# Designing a nanobody against zebrafish Lrrc39

The target was leucine-rich repeat-containing protein 39 (Lrrc39) from Danio rerio.

Target sequence: MTGVTVCCGTVNSIKALWETRIKKTKDDLKKEKEQKDRRAVGRLTGAWEDRIILAKLKEKIVTEEGRVILRIEKEEWKTLPPALVQLSQIQEWQLHRIGLQRIPRFISSFQSLIVLDLSRNSVTEIPKEIGKLTRLRELLLSYNRVSYVPEELGCCENLEKLELAMNRDLDELPTQLSNLKKLSHLDLSMNQFTTIPDCVVNLPSLEWLDMGSNILETLPDNIHRMEKLHTLWLPRNELEYLPDNISRMKSLDTLVLSKNKLRDIPPLMEGMSNLRFVNFRDNPLTYDVTLPDLNEDVEEEENDREMFGREFMNFYIQEARKRGSQNFTSVLNVMLEGVSETA

Starting nanobody, numbered sequentially along the chain: EVQVVESGGGLVQPGGSLRLSCAASGFTFSRYSYAMAWYRQAPGNQHERVAIITSGGSTNYPDSVKGRFTISRDNAKNTGYLQMNSLKSEDTAVYYCAARYWGEGYYPEYDYWGQGTQVTVSS

In silico complex, binder last:
Amino acid sequence: MTGVTVCCGTVNSIKALWETRIKKTKDDLKKEKEQKDRRAVGRLTGAWEDRIILAKLKEKIVTEEGRVILRIEKEEWKTLPPALVQLSQIQEWQLHRIGLQRIPRFISSFQSLIVLDLSRNSVTEIPKEIGKLTRLRELLLSYNRVSYVPEELGCCENLEKLELAMNRDLDELPTQLSNLKKLSHLDLSMNQFTTIPDCVVNLPSLEWLDMGSNILETLPDNIHRMEKLHTLWLPRNELEYLPDNISRMKSLDTLVLSKNKLRDIPPLMEGMSNLRFVNFRDNPLTYDVTLPDLNEDVEEEENDREMFGREFMNFYIQEARKRGSQNFTSVLNVMLEGVSETA
Amino acid sequence: EVQVVESGGGLVQPGGSLRLSCAASGFTFSRYSYAMAWYRQAPGNQHERVAIITSGGSTNYPDSVKGRFTISRDNAKNTGYLQMNSLKSEDTAVYYCAARYWGEGYYPEYDYWGQGTQVTVSS
């Protein structure tokens, strides 16, 4: 504590100054006491409760691999007390199934936060103060009730992982999300997105995207701008077709499209050399195609074939091309036969 | 149980307008975890989604009807609407209302469909 240097004067001058200050101080203290007495019960109780609550919170702090972690599970904390700010050195919050309803605005005091894991709570809002957490690398809010994402999240320049799965009213993202230059993992599954937002397509470092169990009907034509994306989960949507440019996604290794409304597979997907795992199961594809019998000496589980899926995709594309030619020829023959028979 | 019932179809001349209604029962829209959509099916065609409105109010339309159709909902009346303007003969179809409910689980628990209402556009 820095002390205040008191100017000194003659003894009499100092005495007069002290007498004036003593009188003023007594008057101020009297007024302050009268104010405090009116609030004393609340303040006294609050201060004592704060010390008890802080002690409980300190018991929840663990250190693992050099990180200071606040870990609370299966214990009801609908709100977090302001006393928590006294522990602002915490680097991770791991708060699961505690019934948390709000991320406190004082979150901005936790400048050391690297991981904020609030999965499986009742959070309805991400406060704009989240943008002050410039060291934050992971924000995990899956299984909550978040209905919008503030533009200030785009200020979390070190964010690498964002999970917002099962926030059932979430249907849009702020354009500023594209400012997250390090974001490589994004889970938006089990929400109400009707499109892949432009800000997601414009994320320069995104490697993993899950938008399964949404209400997507189409994919953006510019989806190929996602040059680093290697995993794309889109099961249980309402996709009716894929844009031709999907074949230009050079890094794509895993593409899950099960349980959609797809009628066909773009033929240029045959050339996607990095695509190892593709799943078209449970789509109303135009042609009914069955893979040839497997070698009986080498048994593979059906799940492995469906998980890999590339054999099916390529076979379907070849059969569709073949049957497309036959259908044209057949229609022409029927037209010619009809003229001949009626003639 | 949850049910949706369409109404407001009928015969209309090209360029005309219709407003379809979708009344829901068995739950209250004031809970706001529902997406509502309108689909149509002409003879020989597959179902086409012509409008969707999410619980947050976001809407989406295919190019074939964009600018002519407007989806809305009135949560107090448990009713959704499809305003169809500048109707064309190509809009002739049976129109179905569908609701998708987000329950307490990890996935939408239900899709609810009405029986359909006929819209015919002819001179």
């Amino acid at each position: 504590m820095t002390g205040v240097t008191v100017c000194c004067g003659t003894v009499n001058s100092i005495k007069a100054l002290w007498e004036t200050r003593i009188k003023k101080t007594k008057d101020d203290l009297k007024k302050e006491k009268e104010q405090k007495d009116r609030r004393a019960v609340g303040r006294l109780t609050g201060a004592w409760e704060d010390r008890i609550i802080l002690a409980k919170l300190k018991e929840k702090i663990v250190t693992e691999e050099g990180r200071v972690i606040l870990r609370i599970e299966k214990e009801e904390w609908k709100t977090l007390p302001p006393a928590l700010v006294q522990l602002s050195q915490i680097q991770e919050w791991q708060l699961h199934r505690i019934g948390l309803q709000r991320i406190p605005r004082f979150i901005s005091s936790f400048q050391s936060l690297i991981v904020l894991d609030l999965s499986r709570n009742s959070v309805t809002e991400i406060p704009k103060e989240i943008g002050k957490l410039t060291r934050l690398r992971e924000l995990l809010l899956s299984y909550n009730r978040v209905s919008y994402v503030p533009e200030e999240l785009g200020c979390c320049e070190n964010l690498e992982k964002l999970e917002l799965a099962m926030n059932r009213d979430l249907d849009e993202l702020p354009t500023q999300l594209s400012n997250l230059k390090k974001l490589s993992h994004l889970d938006l599954s089990m929400n109400q997105f009707t499109t892949i937002p432009d800000c997601v397509v414009n994320l320069p470092s995104l490697e993993w995207l899950d938008m399964g169990s949404n209400i997507l009907e189409t994919l953006p034509d510019n989806i190929h701008r996602m040059e680093k994306l290697h995993t794309l989960w889109l099961p249980r949507n309402e996709l009716e077709y894929l844009p031709d440019n999907i074949s230009r996604m050079k890094s794509l290794d895993t593409l899950v499209l099960s349980k959609n409304k797809l009628r066909d597979i773009p033929p240029l997907m045959e050339g996607m050399s990095n695509l190892r795992f593709v799943n078209f199961r449970d789509n109303p594809l135009t042609y009914d195609v069955t893979l040839p019998d497997l070698n009986e000496d080498v048994e593979e589980e059906e799940n492995d074939r469906e998980m890999f899926g590339r054999e099916f995709m390529n076979f379907y594309i070849q059969e569709a091309r073949k049957r497309g030619s036959q259908n044209f020829t057949s229609v022409l023959n029927v037209m010619l036969e009809g003229v001949s028979e009626t003639a | 149980e949850v049910q949706v019932v369409e109404s407001g179809g009928g015969l209309v001349q090209p360029g005309g307008s219709l407003r379809l209604s979708c009344a829901a029962s068995g739950f209250t829209f004031s809970r706001y975890s529902y997406a509502m959509a309108w689909y149509r099916q002409a003879p020989g065609n597959q179902h086409e989604r012509v409008a969707i409105i999410t619980s947050g109010g976001s809407t989406n339309y295919p190019d074939s009807v964009k600018g002519r159709f407007t989806i809305s909902r009135d949560n107090a009346k448990n009713t959704g609407y499809l305003q169809m303007n500048s109707l064309k003969s190509e809009d002739t179809a049976v129109y179905y209302c569908a609701a998708r409910y987000w329950g307490e689980g990890y996935y939408p628990e239900y899709d609810y469909w009405g029986q359909g209402t006929q819209v015919t556009v002819s001179s």

All structures and binding outcomes described here were predicted by computer rather than measured.

## CDR3 position 107 and the CDR2 loop

The first mutant, Ser30Asp with Tyr107Arg, was predicted to grip the target slightly less firmly than the starting design. In the binder's CDR3, Tyr107 had rested against target Met190 and Ser213, whereas the arginine only grazed target Arg236. Binder position 30 made no lasting contact in either form. Backbone hydrogen bonds from binder Trp102 and Gly103 to target Arg168 also disappeared, which may have contributed. Neither edit was kept.

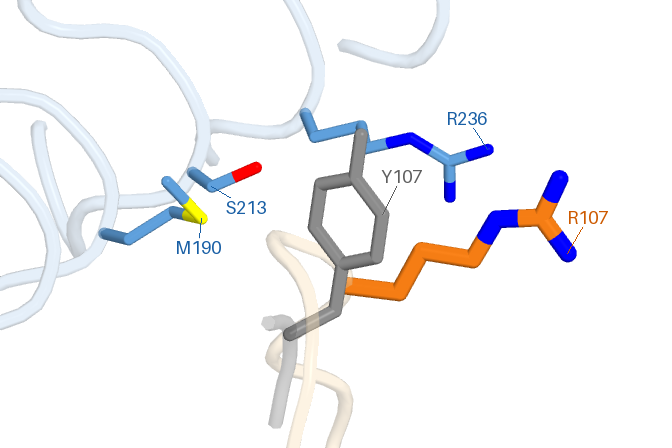
Tyr107Arg near target Met190, Ser213 and Arg236, with the old side chain in gray, the new one in orange and target residues in blue. In every panel, a dashed line is a polar contact in that particular model; the description keeps to bonds found in a majority of the models.

For the mutant combining Ile52Val and Tyr107Arg, predicted affinity increased. Shortening binder residue 52 in CDR2 moved its packing from target Ile215 to Thr194, while Arg107 again gave up the tyrosine's packing. Because the same arginine had just appeared in a slight loss, the valine was the likelier source of the gain. This mutant became the best design so far.

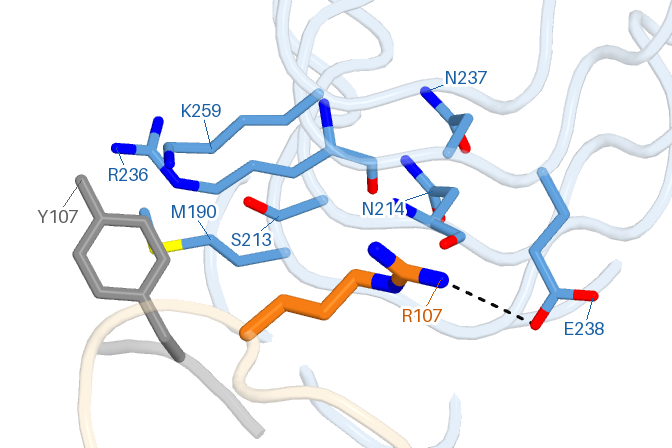
Tyr107Arg among target residues including Met190, Ser213, Arg236 and Glu238.

Under Val52Ile and Pro108Thr, the modeled interface became weaker. The restored isoleucine reached both Thr194 and Ile215 of the target, and binder position 108 had no consistent partner as proline or threonine. The contacts did not explain the loss, although removing a proline can loosen a loop. Both edits were discarded.

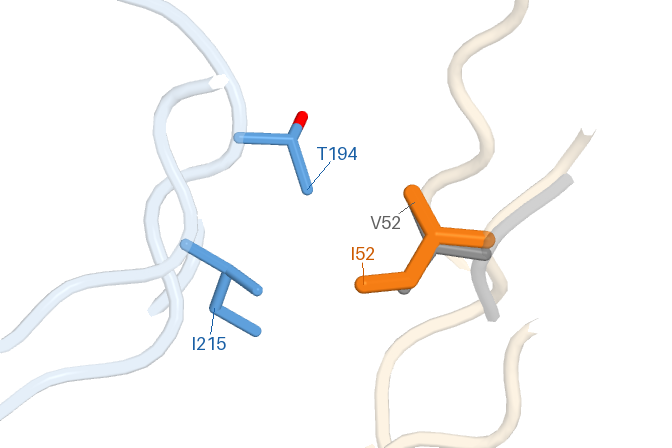
Val52Ile beside target Thr194 and Ile215.

Predicted binding under Val52Ile and Ser55Thr was slightly impaired. Isoleucine again added contact with target Ile215. Binder Ser55 had formed hydrogen bonds with target Asp169 and Gln192; threonine kept the bonds to Gln192 but merely lay against Asp169. Trading a hydrogen bond to a carboxylate for simple packing could have been costly, but its effect could not be separated from that of the isoleucine. The best design so far was unchanged.

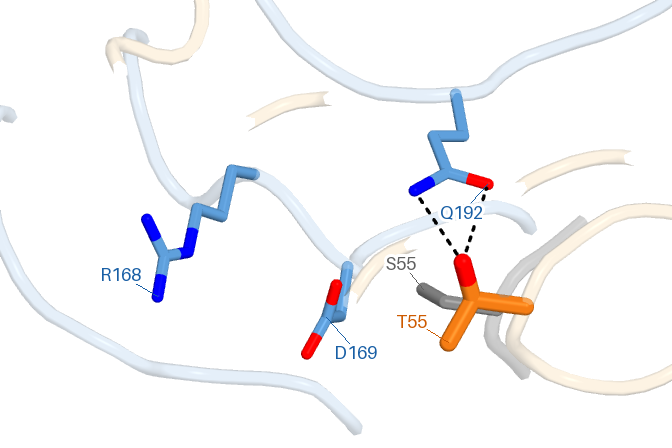
Ser55Thr beside target Arg168, Asp169 and Gln192.

When Gly56Lys and Arg107Tyr were modeled together, the complex was stabilized. Binder Gly56 had scarcely reached target Asp171. The lysine formed a salt bridge with that aspartate, donated a hydrogen bond to the backbone of target Ser147, and lay along Ser147, Asp169 and Asp171. A long side chain with a positive tip is a natural match for such an acidic patch. Meanwhile, binder Tyr107 recovered its packing against target Met190. Both edits were carried forward.

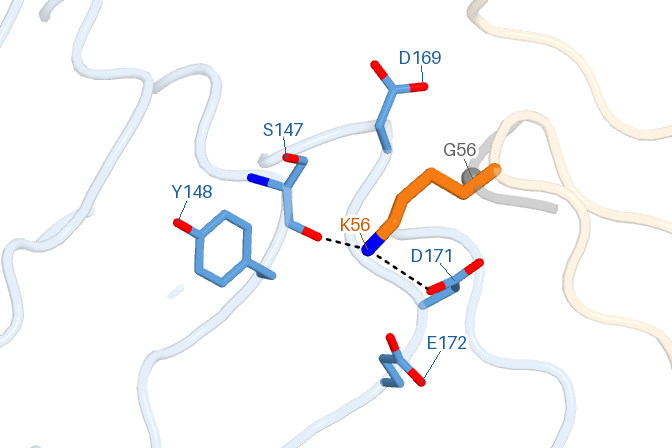
Gly56Lys among target Ser147, Tyr148, Asp169, Asp171 and Glu172.

Combining Val52Ile, Lys56Ser and Tyr107Arg yielded a binder expected to hold the target far less firmly than the best design so far. Binder Ser56 offered a hydrogen bond to target Asp171 but lacked the lysine's salt bridge and packing. Binder Arg107 lost contact with target Met190, Ile52 added contact with target Ile215, and the nanobody shifted on the surface. None of the edits was retained.

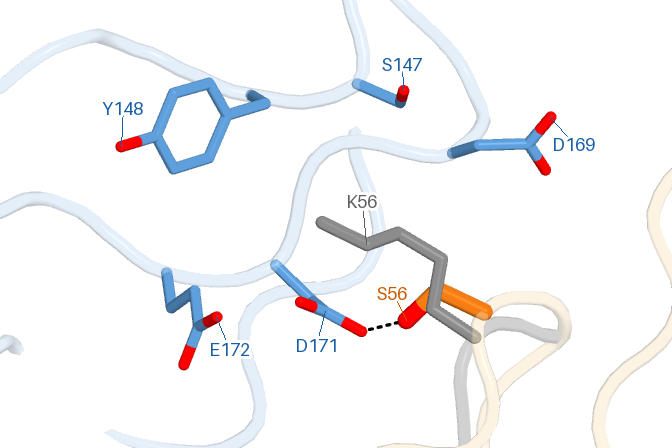
Lys56Ser with target residues including Ser147, Asp169 and Asp171.

With only Val52Ile and Tyr107Arg, computed affinity decreased slightly, and the mutant was set aside. As before, the isoleucine touched target Thr194 and Ile215, and the arginine found no stable partner. This mutant differed from the preceding one only in having lysine instead of serine at binder position 56. The much larger predicted loss in that case could therefore be traced to Lys56Ser, probably through removal of the charge and reach that suited the acidic patch.

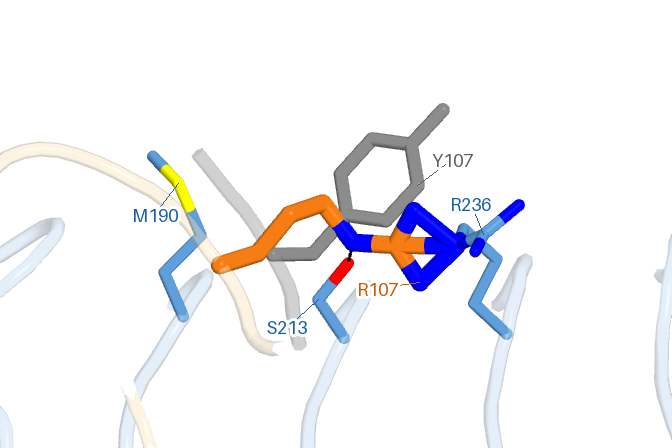
Tyr107Arg near target Met190, Ser213 and Arg236, with the old binder superimposed on the new pose.

## CDR1 and the body of CDR3

Under Arg31Ser alone, the predicted interface probably became weaker. Neither side chain at this CDR1 position engaged the target consistently, so any effect was presumably indirect. Elsewhere, binder Arg49 lost its salt bridge to target Glu238 and its packing against Glu217, although new contacts appeared, including one between binder Trp102 and target Met166. Arg31 was retained.

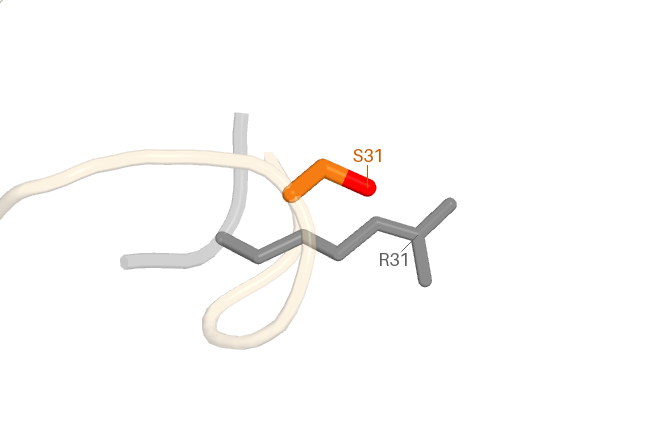
Arg31Ser, with no target residue near enough to be drawn.

Predicted binding under Arg100Asp, Glu104Gln and Tyr106Phe was severely impaired. Binder Arg100 had formed a salt bridge with target Glu238, hydrogen-bonded to the backbone of Asn214 and packed against Ile215. Binder Glu104 had paired with target Arg168, while Tyr106 only brushed target Met166 and Met190.

The mutant could not be placed reliably on the target, so its new contacts were unknown. Putting a negative charge near target Glu238 while neutralizing a partner of target Arg168 offered a plausible explanation, but no single edit could be blamed. All were rejected.

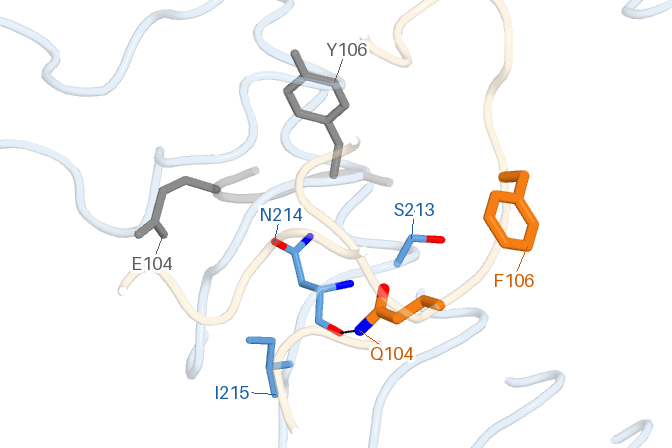
Glu104Gln and Tyr106Phe with target Ser213, Asn214 and Ile215, the old binder being superimposed on the new pose.

## Framework position 62 and the loop edges

When Ser58Asn and Pro62Lys were modeled, the stability of the complex was essentially unaffected. Framework Pro62 had made only glancing contact with target Glu217, whereas lysine formed salt bridges with Glu217 and Glu240. Binder Asn58 preserved the serine's hydrogen bond to target Asp171 and added packing there.

The nanobody also shifted, bringing its Phe27 and Phe29 against target Leu17 but separating its Val52 from target Thr194 and removing the packing of its Lys56 against target Ser147. These gains and losses may have canceled, and the mutant was not adopted.

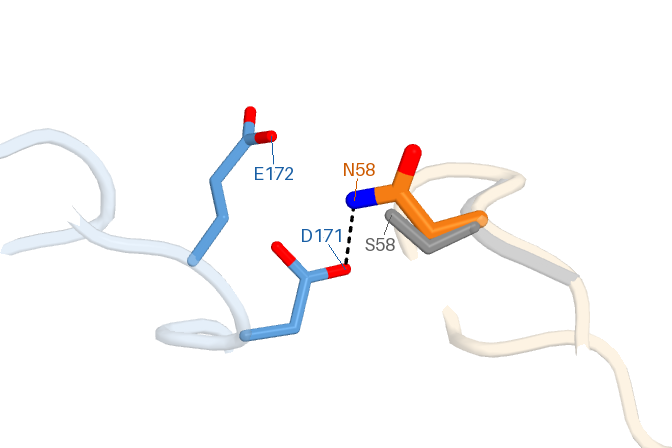
Ser58Asn beside target Asp171 and Glu172, with the old binder superimposed on the new pose.

Pairing Pro62Lys with Tyr106Gly yielded a binder predicted to grip the target slightly more firmly than the best design so far. Lys62 again bridged to target Glu217 and Glu240, although binder Arg49 gave up its own salt bridge to Glu217. Binder residue 106 only skimmed target Met166 and Met190 with or without its ring. The added charge pairing may have helped, but Lys62 had also appeared in a neutral mutant and was never tested alone. Both edits were carried forward.

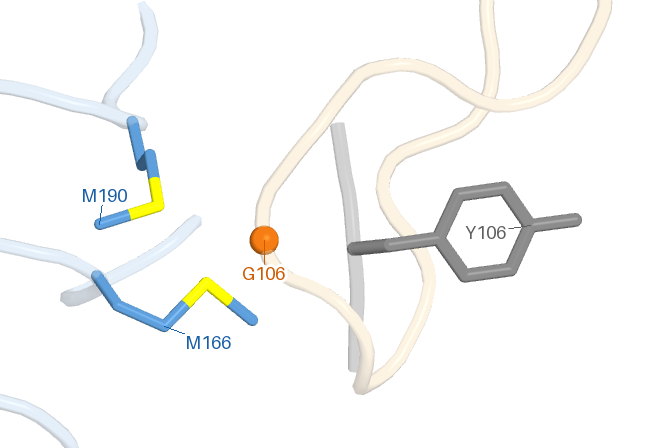
Tyr106Gly near target Met166 and Met190.

## The middle of CDR3, with CDR1

The predicted affinity of the mutant carrying Tyr32Gly and Gly105Tyr was roughly maintained. Binder position 32 had no persistent contact before or after, and the new tyrosine, replacing a glycine that had none either, only grazed target Tyr143 and Met166. Binder Glu104 gained a salt bridge to target Arg145, while Tyr107 lost packing against target Ser213 and Arg236. The edits were not kept.

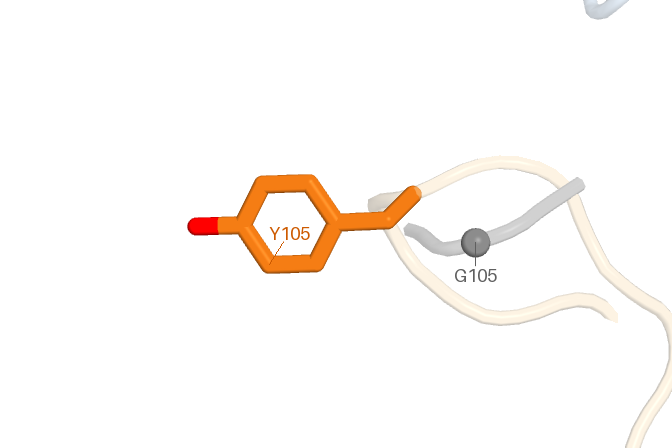
Gly105Tyr, with no target residue close enough to appear.

Under Gly105Tyr alone, the computed interface became neither appreciably stronger nor weaker. The tyrosine found no steady partner, which suggested that its bulk added little. Binder Glu104 again paired with target Arg145, but Ser33 in CDR1 lost its contacts with target Arg168 and Asp169. The best design so far kept its glycine.

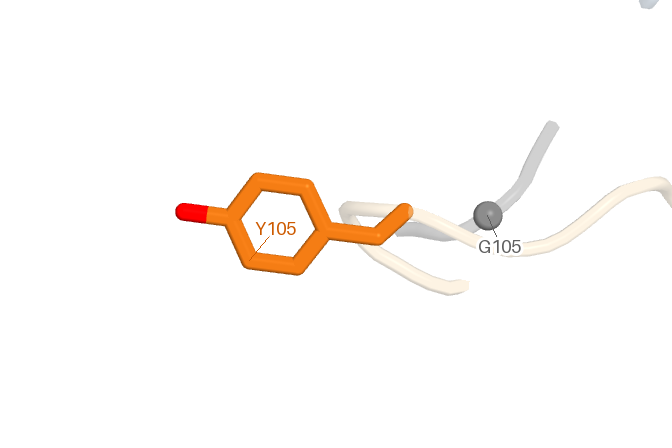
Gly105Tyr as a single edit, with no target residue within drawing distance.

Modeled binding under Arg31Ser and Gly105Tyr was approximately preserved. Binder residue 31 remained unengaged, and Tyr105 lightly touched target Met166 and Met190. Framework Gln41 and Gln46 gained hydrogen bonds near the target's C terminus without evident benefit. The probable cost of Arg31Ser seen earlier did not recur in this background, but the mutant offered no advantage and was dropped.

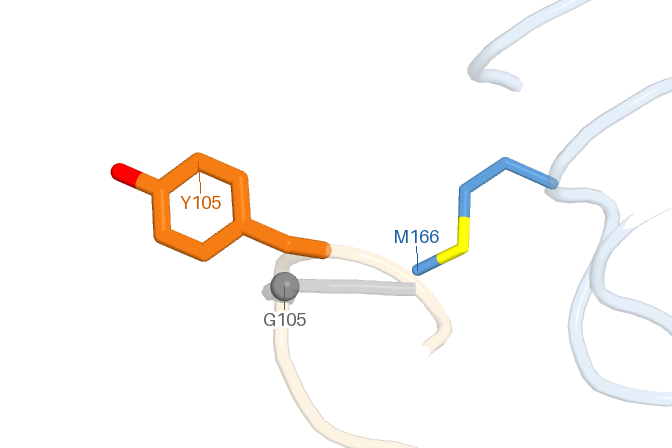
Gly105Tyr near target Met166.

When Trp102Asp was modeled, the complex was destabilized. Binder Trp102 had packed against target Arg168, Asn191, Gln192 and Ile215 and hydrogen-bonded to the backbone of Asn191. Aspartate contacted only Arg168, with which it formed a salt bridge, and binder Val52, Lys56 and Tyr107 each lost some packing as well. The new charge pair apparently could not replace the broad surface and hydrogen bond of the indole ring. Trp102 was retained.

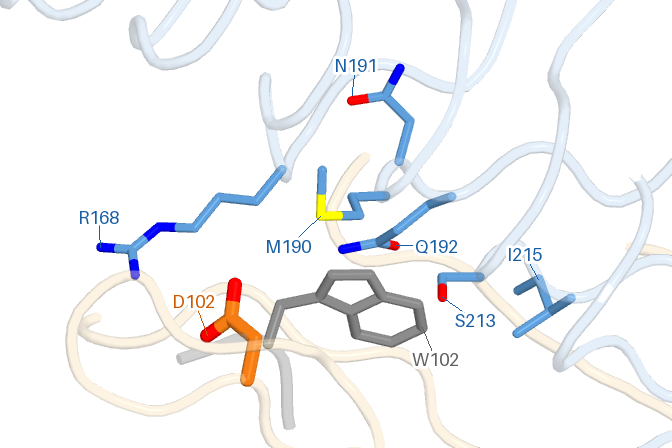
Trp102Asp among target residues including Arg168, Asn191, Gln192 and Ile215.

## The interface as a whole

The best design overall was the one produced by Pro62Lys and Tyr106Gly. It also carried Ile52Val and Gly56Lys, with position 107 returned to its original tyrosine. Its predicted binding was far better than that of the starting nanobody, although confidence in the modeled interface was only moderate.

Final sequence: EVQVVESGGGLVQPGGSLRLSCAASGFTFSRYSYAMAWYRQAPGNQHERVAVITSKGSTNYKDSVKGRFTISRDNAKNTGYLQMNSLKSEDTAVYYCAARYWGEGGYPEYDYWGQGTQVTVSS

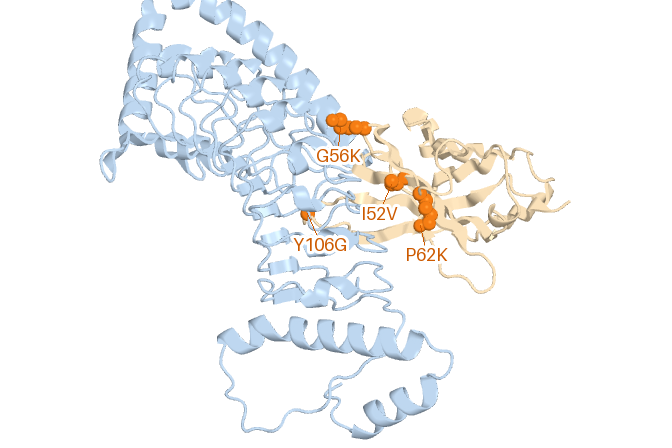
The final complex, with the target in pale blue, the binder in pale orange and the side chains that differ from the start as orange spheres.

The predictions favored a binder that met the target's acidic loops with long, positively charged side chains. The clearest case was binder Lys56 at target Asp171, alongside the small hydroxyl residues Thr54, Ser55 and Ser58, which together hydrogen-bonded to target Asp169, Asp171 and Gln192. Binder Arg49, Lys62 and Arg100 faced a second acidic patch, formed by target Glu217, Glu238 and Glu240, although their separate contributions were not established.

For packing, the predictions favored a large aromatic residue, tryptophan, over aspartate at binder position 102. With less certainty, since these edits always came with others, they favored the compact Val52 against target Thr194 and Tyr107 against target Met190.

The changes to avoid, by the same predictions, were shortening and neutralizing binder Lys56, trading Trp102 for a salt bridge, and altering the charges of Arg100 and Glu104 together. Every mutant that restored Ile52 also fared worse despite its extra contact, and a bulky ring at binder position 105 brought no predicted gain.